# Mutating a minibinder against a Vibrio SnoaL-like protein

The binder covered a stretch of β-sheet, a neighboring helix and several loops on its target, a SnoaL-like domain-containing protein from Vibrio. Aromatic and aliphatic side chains lined much of this surface, with polar groups among them and an arginine on the helix. All structures and binding outcomes here were predicted by computer, not measured.

Target sequence: MDFEGFWPQSGELILGRENFVAINAHYPANGHWLFNIHSVVCEGDSVVTDVSITDGVQKARAITFHTVENGLITKQKEFWPDEMPPQAWRAQWVKIVSNQPRT

Starting binder: QNFFNFNAKSWAALIALVEQVAQFQYGKGAKPPFAENFGLDPDSSDDDMAEEIVKKYGGDVEDKDELKEELKEIFKIFLDQ

Predicted starting complex, target first:
Amino acid sequence: MDFEGFWPQSGELILGRENFVAINAHYPANGHWLFNIHSVVCEGDSVVTDVSITDGVQKARAITFHTVENGLITKQKEFWPDEMPPQAWRAQWVKIVSNQPRT
Amino acid sequence: QNFFNFNAKSWAALIALVEQVAQFQYGKGAKPPFAENFGLDPDSSDDDMAEEIVKKYGGDVEDKDELKEELKEIFKIFLDQ
Repeated sequence: MDFEGFWPQSGELILGRENFVAINAHYPANGHWLFNIHSVVCEGDSVVTDVSITDGVQKARAITFHTVENGLITKQKEFWPDEMPPQAWRAQWVKIVSNQPRT
Repeated sequence: QNFFNFNAKSWAALIALVEQVAQFQYGKGAKPPFAENFGLDPDSSDDDMAEEIVKKYGGDVEDKDELKEELKEIFKIFLDQ
């Protein structure tokens, strides 16, 4: 089985492992990527990971829906949420905490 | 160190996590930093890394020896690309 990735925010579909590898090879990094896993949820062969990543300079959060078949990821649907500022209109009903996600 | 408070509920969960770590290193010409990401000895062999990942994060899943071998196949595939 081959690989398929989807980024709903941009509408980009990555068809095949070779295309995924090429995209990753051309994305610049400042060394290697370190993960902080906030949550993993699974049902059967479906897995969702909520991770923060950094190369020491860049940082991002990824919410990724994986399908695992025969010991490998065969599909991913991946979101890259941006940080959002708190909203004044609902301030009385919330408490402001750190920007790091809570599990 | 990057420590996770995580115990896998299934093989798929651990496989997805380990393979996702590897994915971010694809095409960059270096082995994925599994030891650093999973809080392991940086001098660990692939066999020791797979064993330690299963011990630390494998929870109560069955057939842990077979899972260890699956993780080693993931390590090998990414090194060959």

The 81-residue binder laid its first helix across this surface, with its second and fourth helices touching the edges. Each trial added two mutations to the template, the best design so far, and was compared with it. Mutations were carried forward only if they yielded a better predicted binder.

## Trial 1: Q20->H and I77->R

Binder Q20, in helix 1, lay against target F35 and H66 and hydrogen-bonded to T49 and T64. I77, in helix 4, touched target L72.

The pair was expected to reduce affinity. H20 traded both threonine bonds for one to target E78, while R77 brought positive charge near target R17. Repulsion may have contributed, as may the altered fit against the sheet.

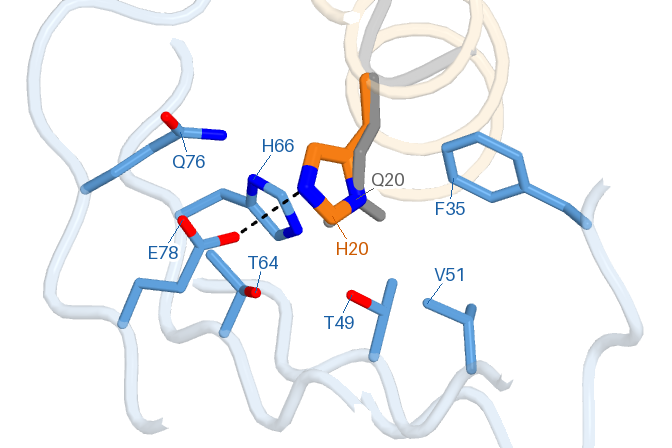
Q20->H beside target F35, T49, T64, H66 and E78, with the old side chain gray, the new one orange and target residues blue. In every panel, a dashed line is a polar contact in that particular model; the description keeps to bonds found in a majority of the models.

## Trial 2: Y26->F and N37->V

The binder's loop residue Y26 hydrogen-bonded to target R17 and N24 and touched F20 and V21. N37, in helix 2, bonded to the backbone of target W33 and F35.

The result was a poorer predicted binder. Lacking a hydroxyl, F26 left R17 and settled among target N24, Y27, W33 and I53. V37 touched F35, but its hydrocarbon side chain could not replace the amide's bonds. Either polar loss could have mattered.

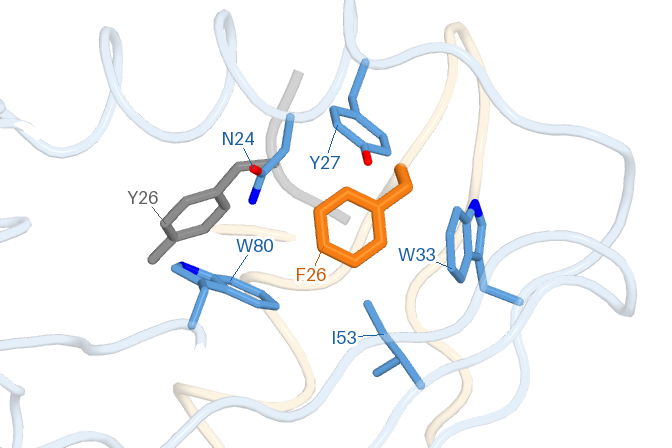
Y26->F near target N24, Y27, W33 and I53, with the old binder laid onto the new pose.

## Trial 3: N2->R and I15->R

Binder N2, near the chain's start, only grazed target N36. I15, in helix 1, rested on target V68 and G71.

Affinity was expected to fall sharply. R2 found no stable partner, and R15 kept G71 but lost V68. A long, charged side chain was probably a poor substitute for isoleucine beside that valine.

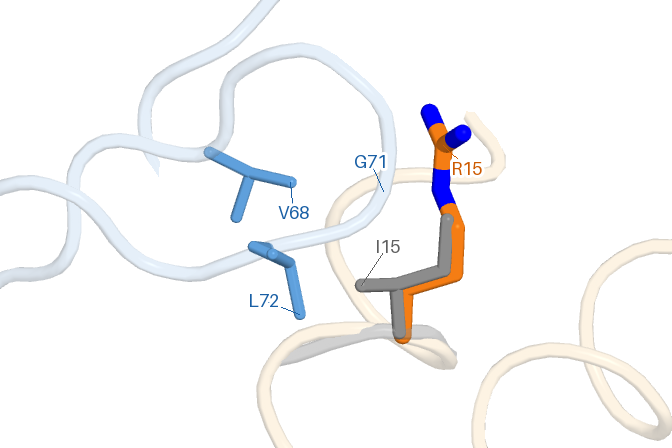
I15->R with target V68, G71 and L72.

## Trial 4: A16->E and E70->A

A16, in the binder's first helix, sat against target V47 and H66. E70, in helix 4, made only glancing contact with target G71.

This was a much poorer predicted binder, and it could not be placed reliably on the target. Pressing a larger, charged group into the alanine's spot on the sheet seemed the likelier cause.

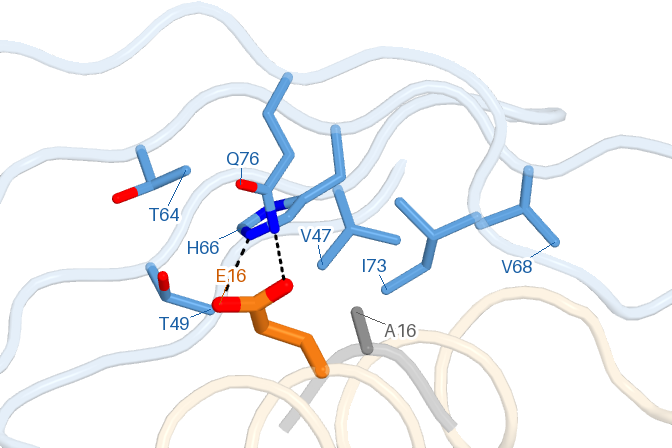
A16->E among target V47, T49, H66 and V68.

## Trial 5: E19->Y and E70->T

Binder E19, in helix 1, formed a salt bridge with target R17, hydrogen-bonded to the backbone of I73 and touched L72 and I73. E70 brushed target G71.

Together the mutations were expected to reduce affinity greatly. Y19 hydrogen-bonded to R17 and touched target F20 and I73, and T70 leaned on G71. The charge pairing and backbone bond were gone, and a neutral hydroxyl probably could not make up for them.

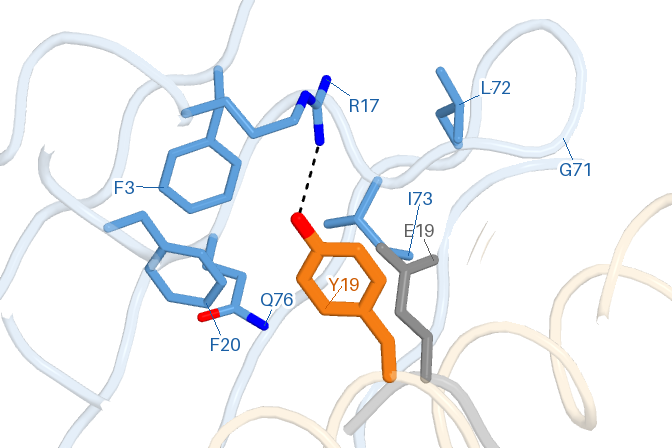
E19->Y with target R17, F20, L72 and I73.

## Trial 6: E19->A and F24->K

Binder E19 paired with target R17. F24, further along helix 1, nestled among target W33, F35, I53 and W80.

The design was a far poorer predicted binder, with no dependable binding position. Alanine could not form a salt bridge, and lysine offered charge to a hydrophobic cluster, so both changes were plausible causes.

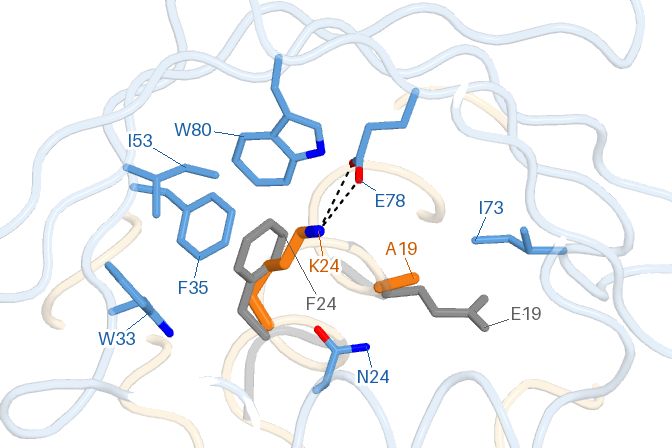
F24->K and E19->A with target W33, F35, I53, I73 and W80.

## Trial 7: Q23->H and I74->S

Q23, in the binder's first helix, touched target F20 and hydrogen-bonded to Q76, while its backbone bonded to N24. I74, in helix 4, skimmed target G71 and L72.

A large drop in affinity was expected, and the placement was too uncertain to read new contacts. A rigid ring might have fitted badly where a flexible chain had been, or serine might have weakened the binder's own packing.

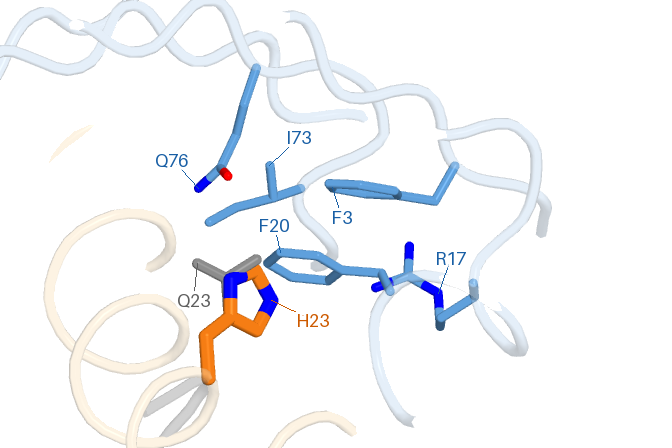
Q23->H near target F3, F20, I73 and Q76.

## Trial 8: K9->L and Q25->Y

Binder K9, in the loop before helix 1, touched target C42. Q25, at that helix's far end, lay loosely beside target N24, H32 and W33.

These mutations made a much poorer predicted binder. L9 moved onto target V40, which binder F6 no longer touched, and Y25 hydrogen-bonded to the backbone of target W33. These modest shifts did not explain so large a loss.

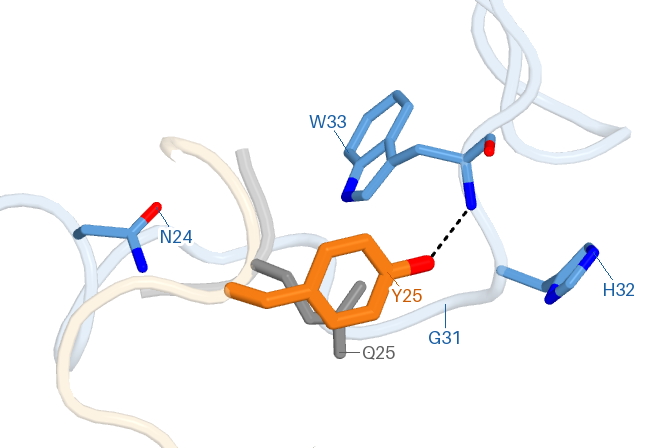
Q25->Y beside target N24, H32 and W33.

## Trial 9: E19->Q and F24->M

Binder E19 supplied the negative charge opposite target R17, and F24 occupied the cluster of target W33, F35, I53 and W80.

Affinity was expected to be greatly reduced. Q19 bonded to the backbone of target G71 and I73 but formed no salt bridge. M24 kept W33 and F35 while losing I53 and W80. Though chemically mild, these swaps suggested that the charge, the ring or both mattered.

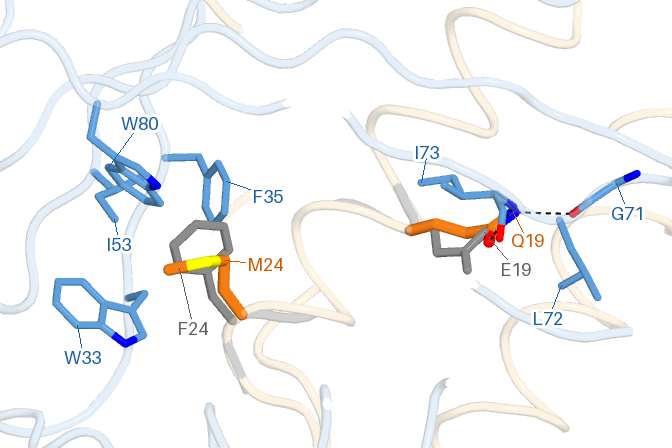
F24->M and E19->Q with target W33, F35, I53, G71, I73 and W80.

## Trial 10: Q20->V and E36->S

Binder Q20 reached target F35, T49, T64 and H66. E36, in helix 2, hydrogen-bonded to target H32 and touched L34.

A far poorer predicted binder emerged. V20 retained only H66, and S36 had no lasting contact. Both replacements were probably too short to reach across the original sites.

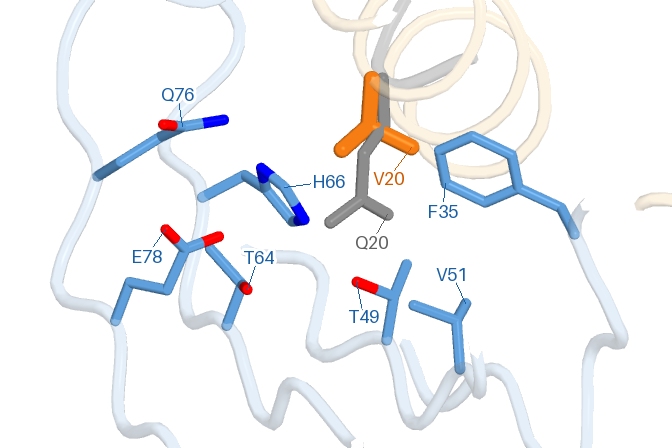
Q20->V with target F35, T49, T64 and H66.

## Trial 11: A13->F and V21->F

Both binder residues were small and sat in helix 1, A13 against target C42 and V21 against target F35.

The substitutions were expected to reduce affinity severely, and no reliable complex was modelled. Large rings on this face may have held the helix away from the sheet.

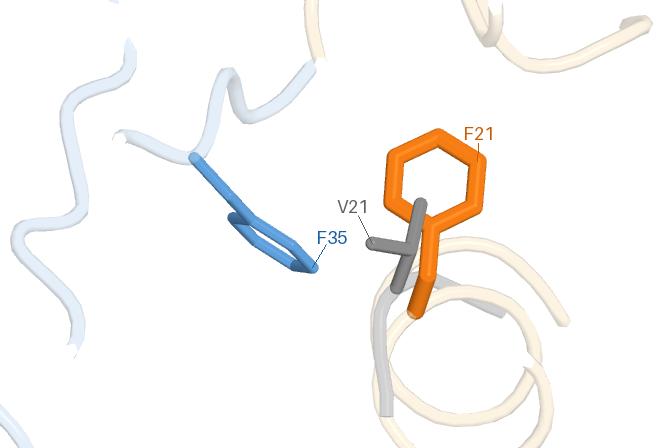
V21->F next to target F35.

## Trial 12: E19->V and F24->L

Binder E19 bridged to target R17 and the I73 backbone, while F24 sat in the hydrophobic cluster around target W33 and W80.

This design was a much poorer predicted binder whose position remained uncertain. Valine could supply neither of the glutamate's polar bonds, and leucine may have been too small for the cluster.

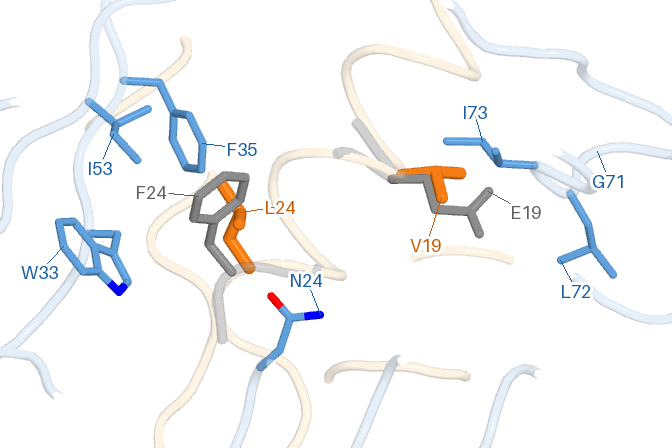
F24->L and E19->V with target W33, F35, I53, L72 and I73.

## Trial 13: Q20->F and F24->W

Binder Q20 hydrogen-bonded to target T49 and T64. One helical turn away, F24 touched target W33, F35, I53 and W80.

Predicted affinity was about unchanged, so the starting design remained the template. W24 kept all of those hydrophobic partners, and F20 lay across target F35, V51, T64 and H66. Broader nonpolar contact may have offset the lost threonine bonds, which were evidently dispensable in this pairing.

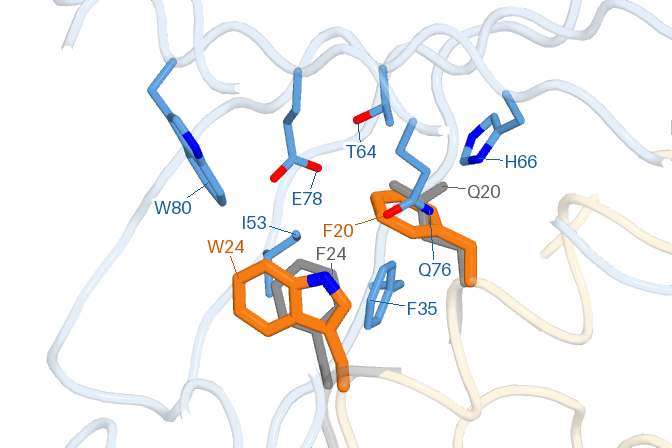
Q20->F and F24->W with target F35, I53, T64, H66 and W80.

## Trial 14: V21->Y and F78->Q

Binder V21 rested against target F35, and F78, in helix 4, lightly touched target R17.

The pair was expected to cause a steep loss of affinity and gave no trustworthy placement. As in trial 11, a ring at position 21 may have crowded the interface, although removing the ring at 78 could also have hurt.

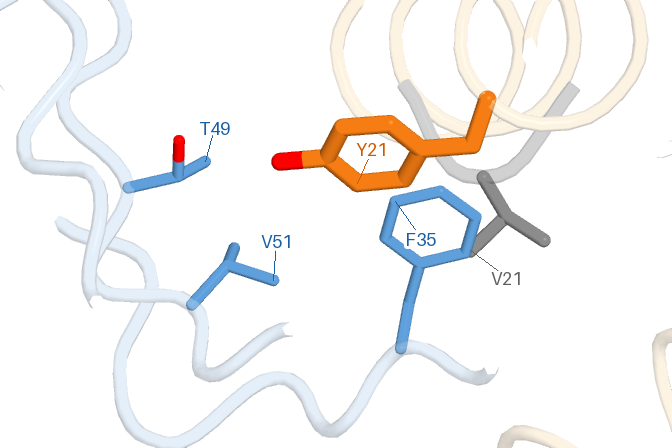
V21->Y near target F35, T49 and V51.

## Trial 15: Q23->L and F24->I

Binder Q23 touched target F20 and bonded to Q76. Its neighbor F24 reached target W33, F35, I53 and W80.

The outcome was a far poorer predicted binder. L23 touched R17 and F20 but could not bond to Q76. I24, like methionine earlier, lost I53 and W80, again suggesting that an aliphatic side chain underfilled this site.

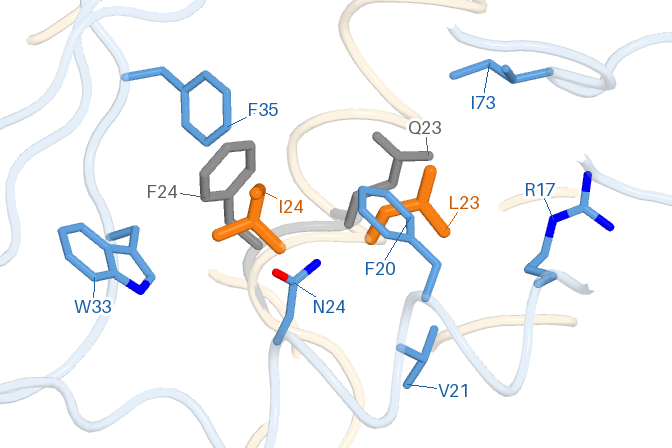
Q23->L and F24->I with target R17, F20, N24, W33 and F35.

## Trial 16: A12->L and E19->D

Binder A12, early in helix 1, sat against target D45 and V68. E19 extended to target R17 and I73.

These changes were expected to reduce affinity drastically, and the binding position was unresolved. Leucine may have been too bulky, while aspartate kept the charge but perhaps lacked the reach.

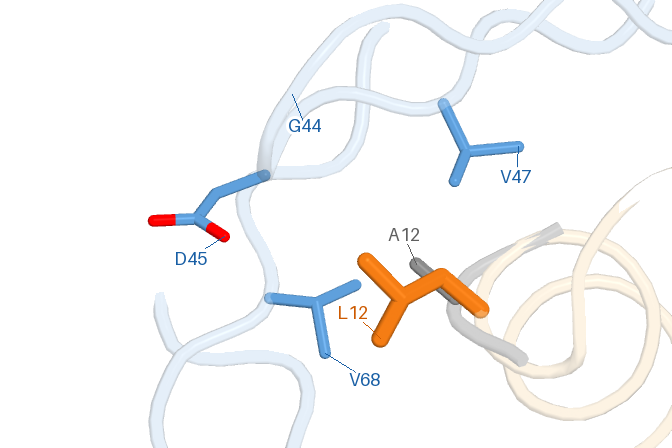
A12->L among target G44, D45, V47 and V68.

## Trial 17: Q23->M and E70->H

Binder Q23 lay on target F20 and hydrogen-bonded to Q76, while E70 only just reached target G71.

The pair was expected to enhance affinity, and this design became the template. M23 gave up the Q76 bond but touched target F3, F20 and I73, keeping its backbone bond to N24. H70 rested on G71, and binder F78 gained contact with target V21. Methionine's flexible, unbranched chain may have reached nonpolar surface that suited histidine and leucine less well, though neither mutation was tested alone.

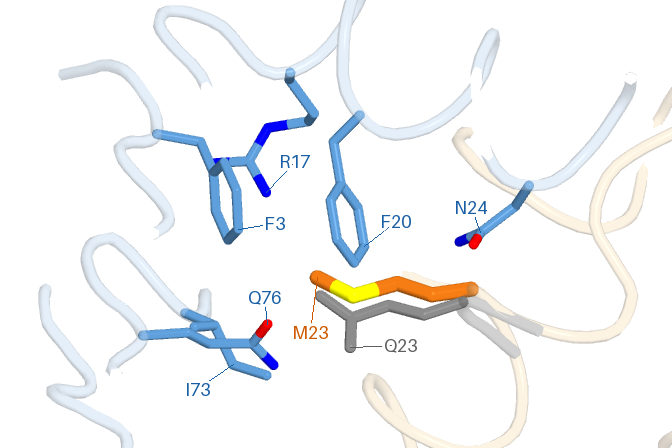
Q23->M with target F3, F20, N24, I73 and Q76.

## Trial 18: Q25->N and F78->Y

In the new template, binder Q25 hydrogen-bonded to the backbone of target W33, and F78 lay against target R17 and V21.

The result was a better predicted binder, and it replaced the template. N25 kept the backbone bond and also nestled against W33. Y78 retained both contacts and added a hydrogen bond to R17, while M23 lost touch with target I73. The added hydroxyl, the shorter amide or both may have improved the fit.

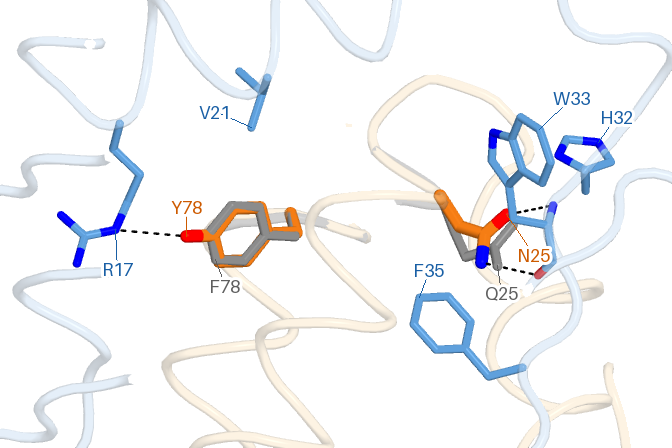
F78->Y and Q25->N with target R17, V21, H32 and W33.

## Trial 19: N2->Q and A16->N

Binder N2 now touched target F35, and A16 still sat against target V47 and H66.

The mutations were expected to reduce affinity and were dropped. Q2 had no consistent contact. N16 added a hydrogen bond to H66, but binder A12, I15 and Q20 lost contact with target D45, L72 and F35, respectively. The larger side chain may have nudged the helix out of place.

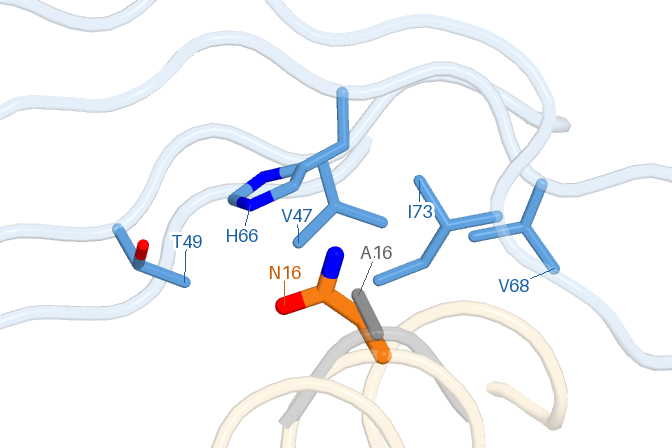
A16->N with target V47, T49, H66 and V68.

## The final design

The best design came from trial 18 and carried Q23->M, E70->H, Q25->N and F78->Y. It was a far better predicted binder than the start, with a confidently modelled interface.

Final binder: QNFFNFNAKSWAALIALVEQVAMFNYGKGAKPPFAENFGLDPDSSDDDMAEEIVKKYGGDVEDKDELKEHLKEIFKIYLDQ

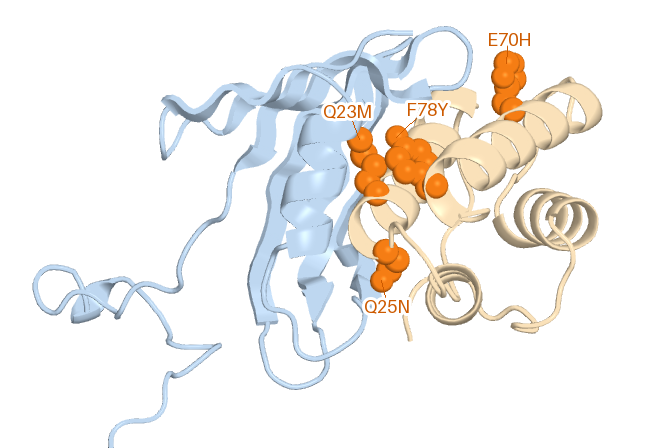
The whole final complex, with the target pale blue, the binder pale orange and side chains that differ from the start as orange spheres.

## What this target wants

Helix 1 carried most of the interface. The predictions favored glutamate at binder position 19, pairing with target R17 and the I73 backbone, and an aromatic ring at 24, reaching target F35, I53 and W80. Position 20 accommodated a hydrogen-bonding glutamine, or phenylalanine when paired with W24. Designs fared best with alanine at 12, 13 and 16, valine at 21 and isoleucine at 15.

Around that core, the predictions favored M23 against target F3 and F20, N25 at W33, H70 at G71 and Y78 bonding to R17, with N37 retained along the target backbone.

They argued against bulk where helix 1 lay close to the sheet, charge at 15, 16 or 24, an aliphatic residue at 24, any tested replacement of E19, and positive charge near target R17. Because the mutations came in pairs, each single-position preference remains an inference.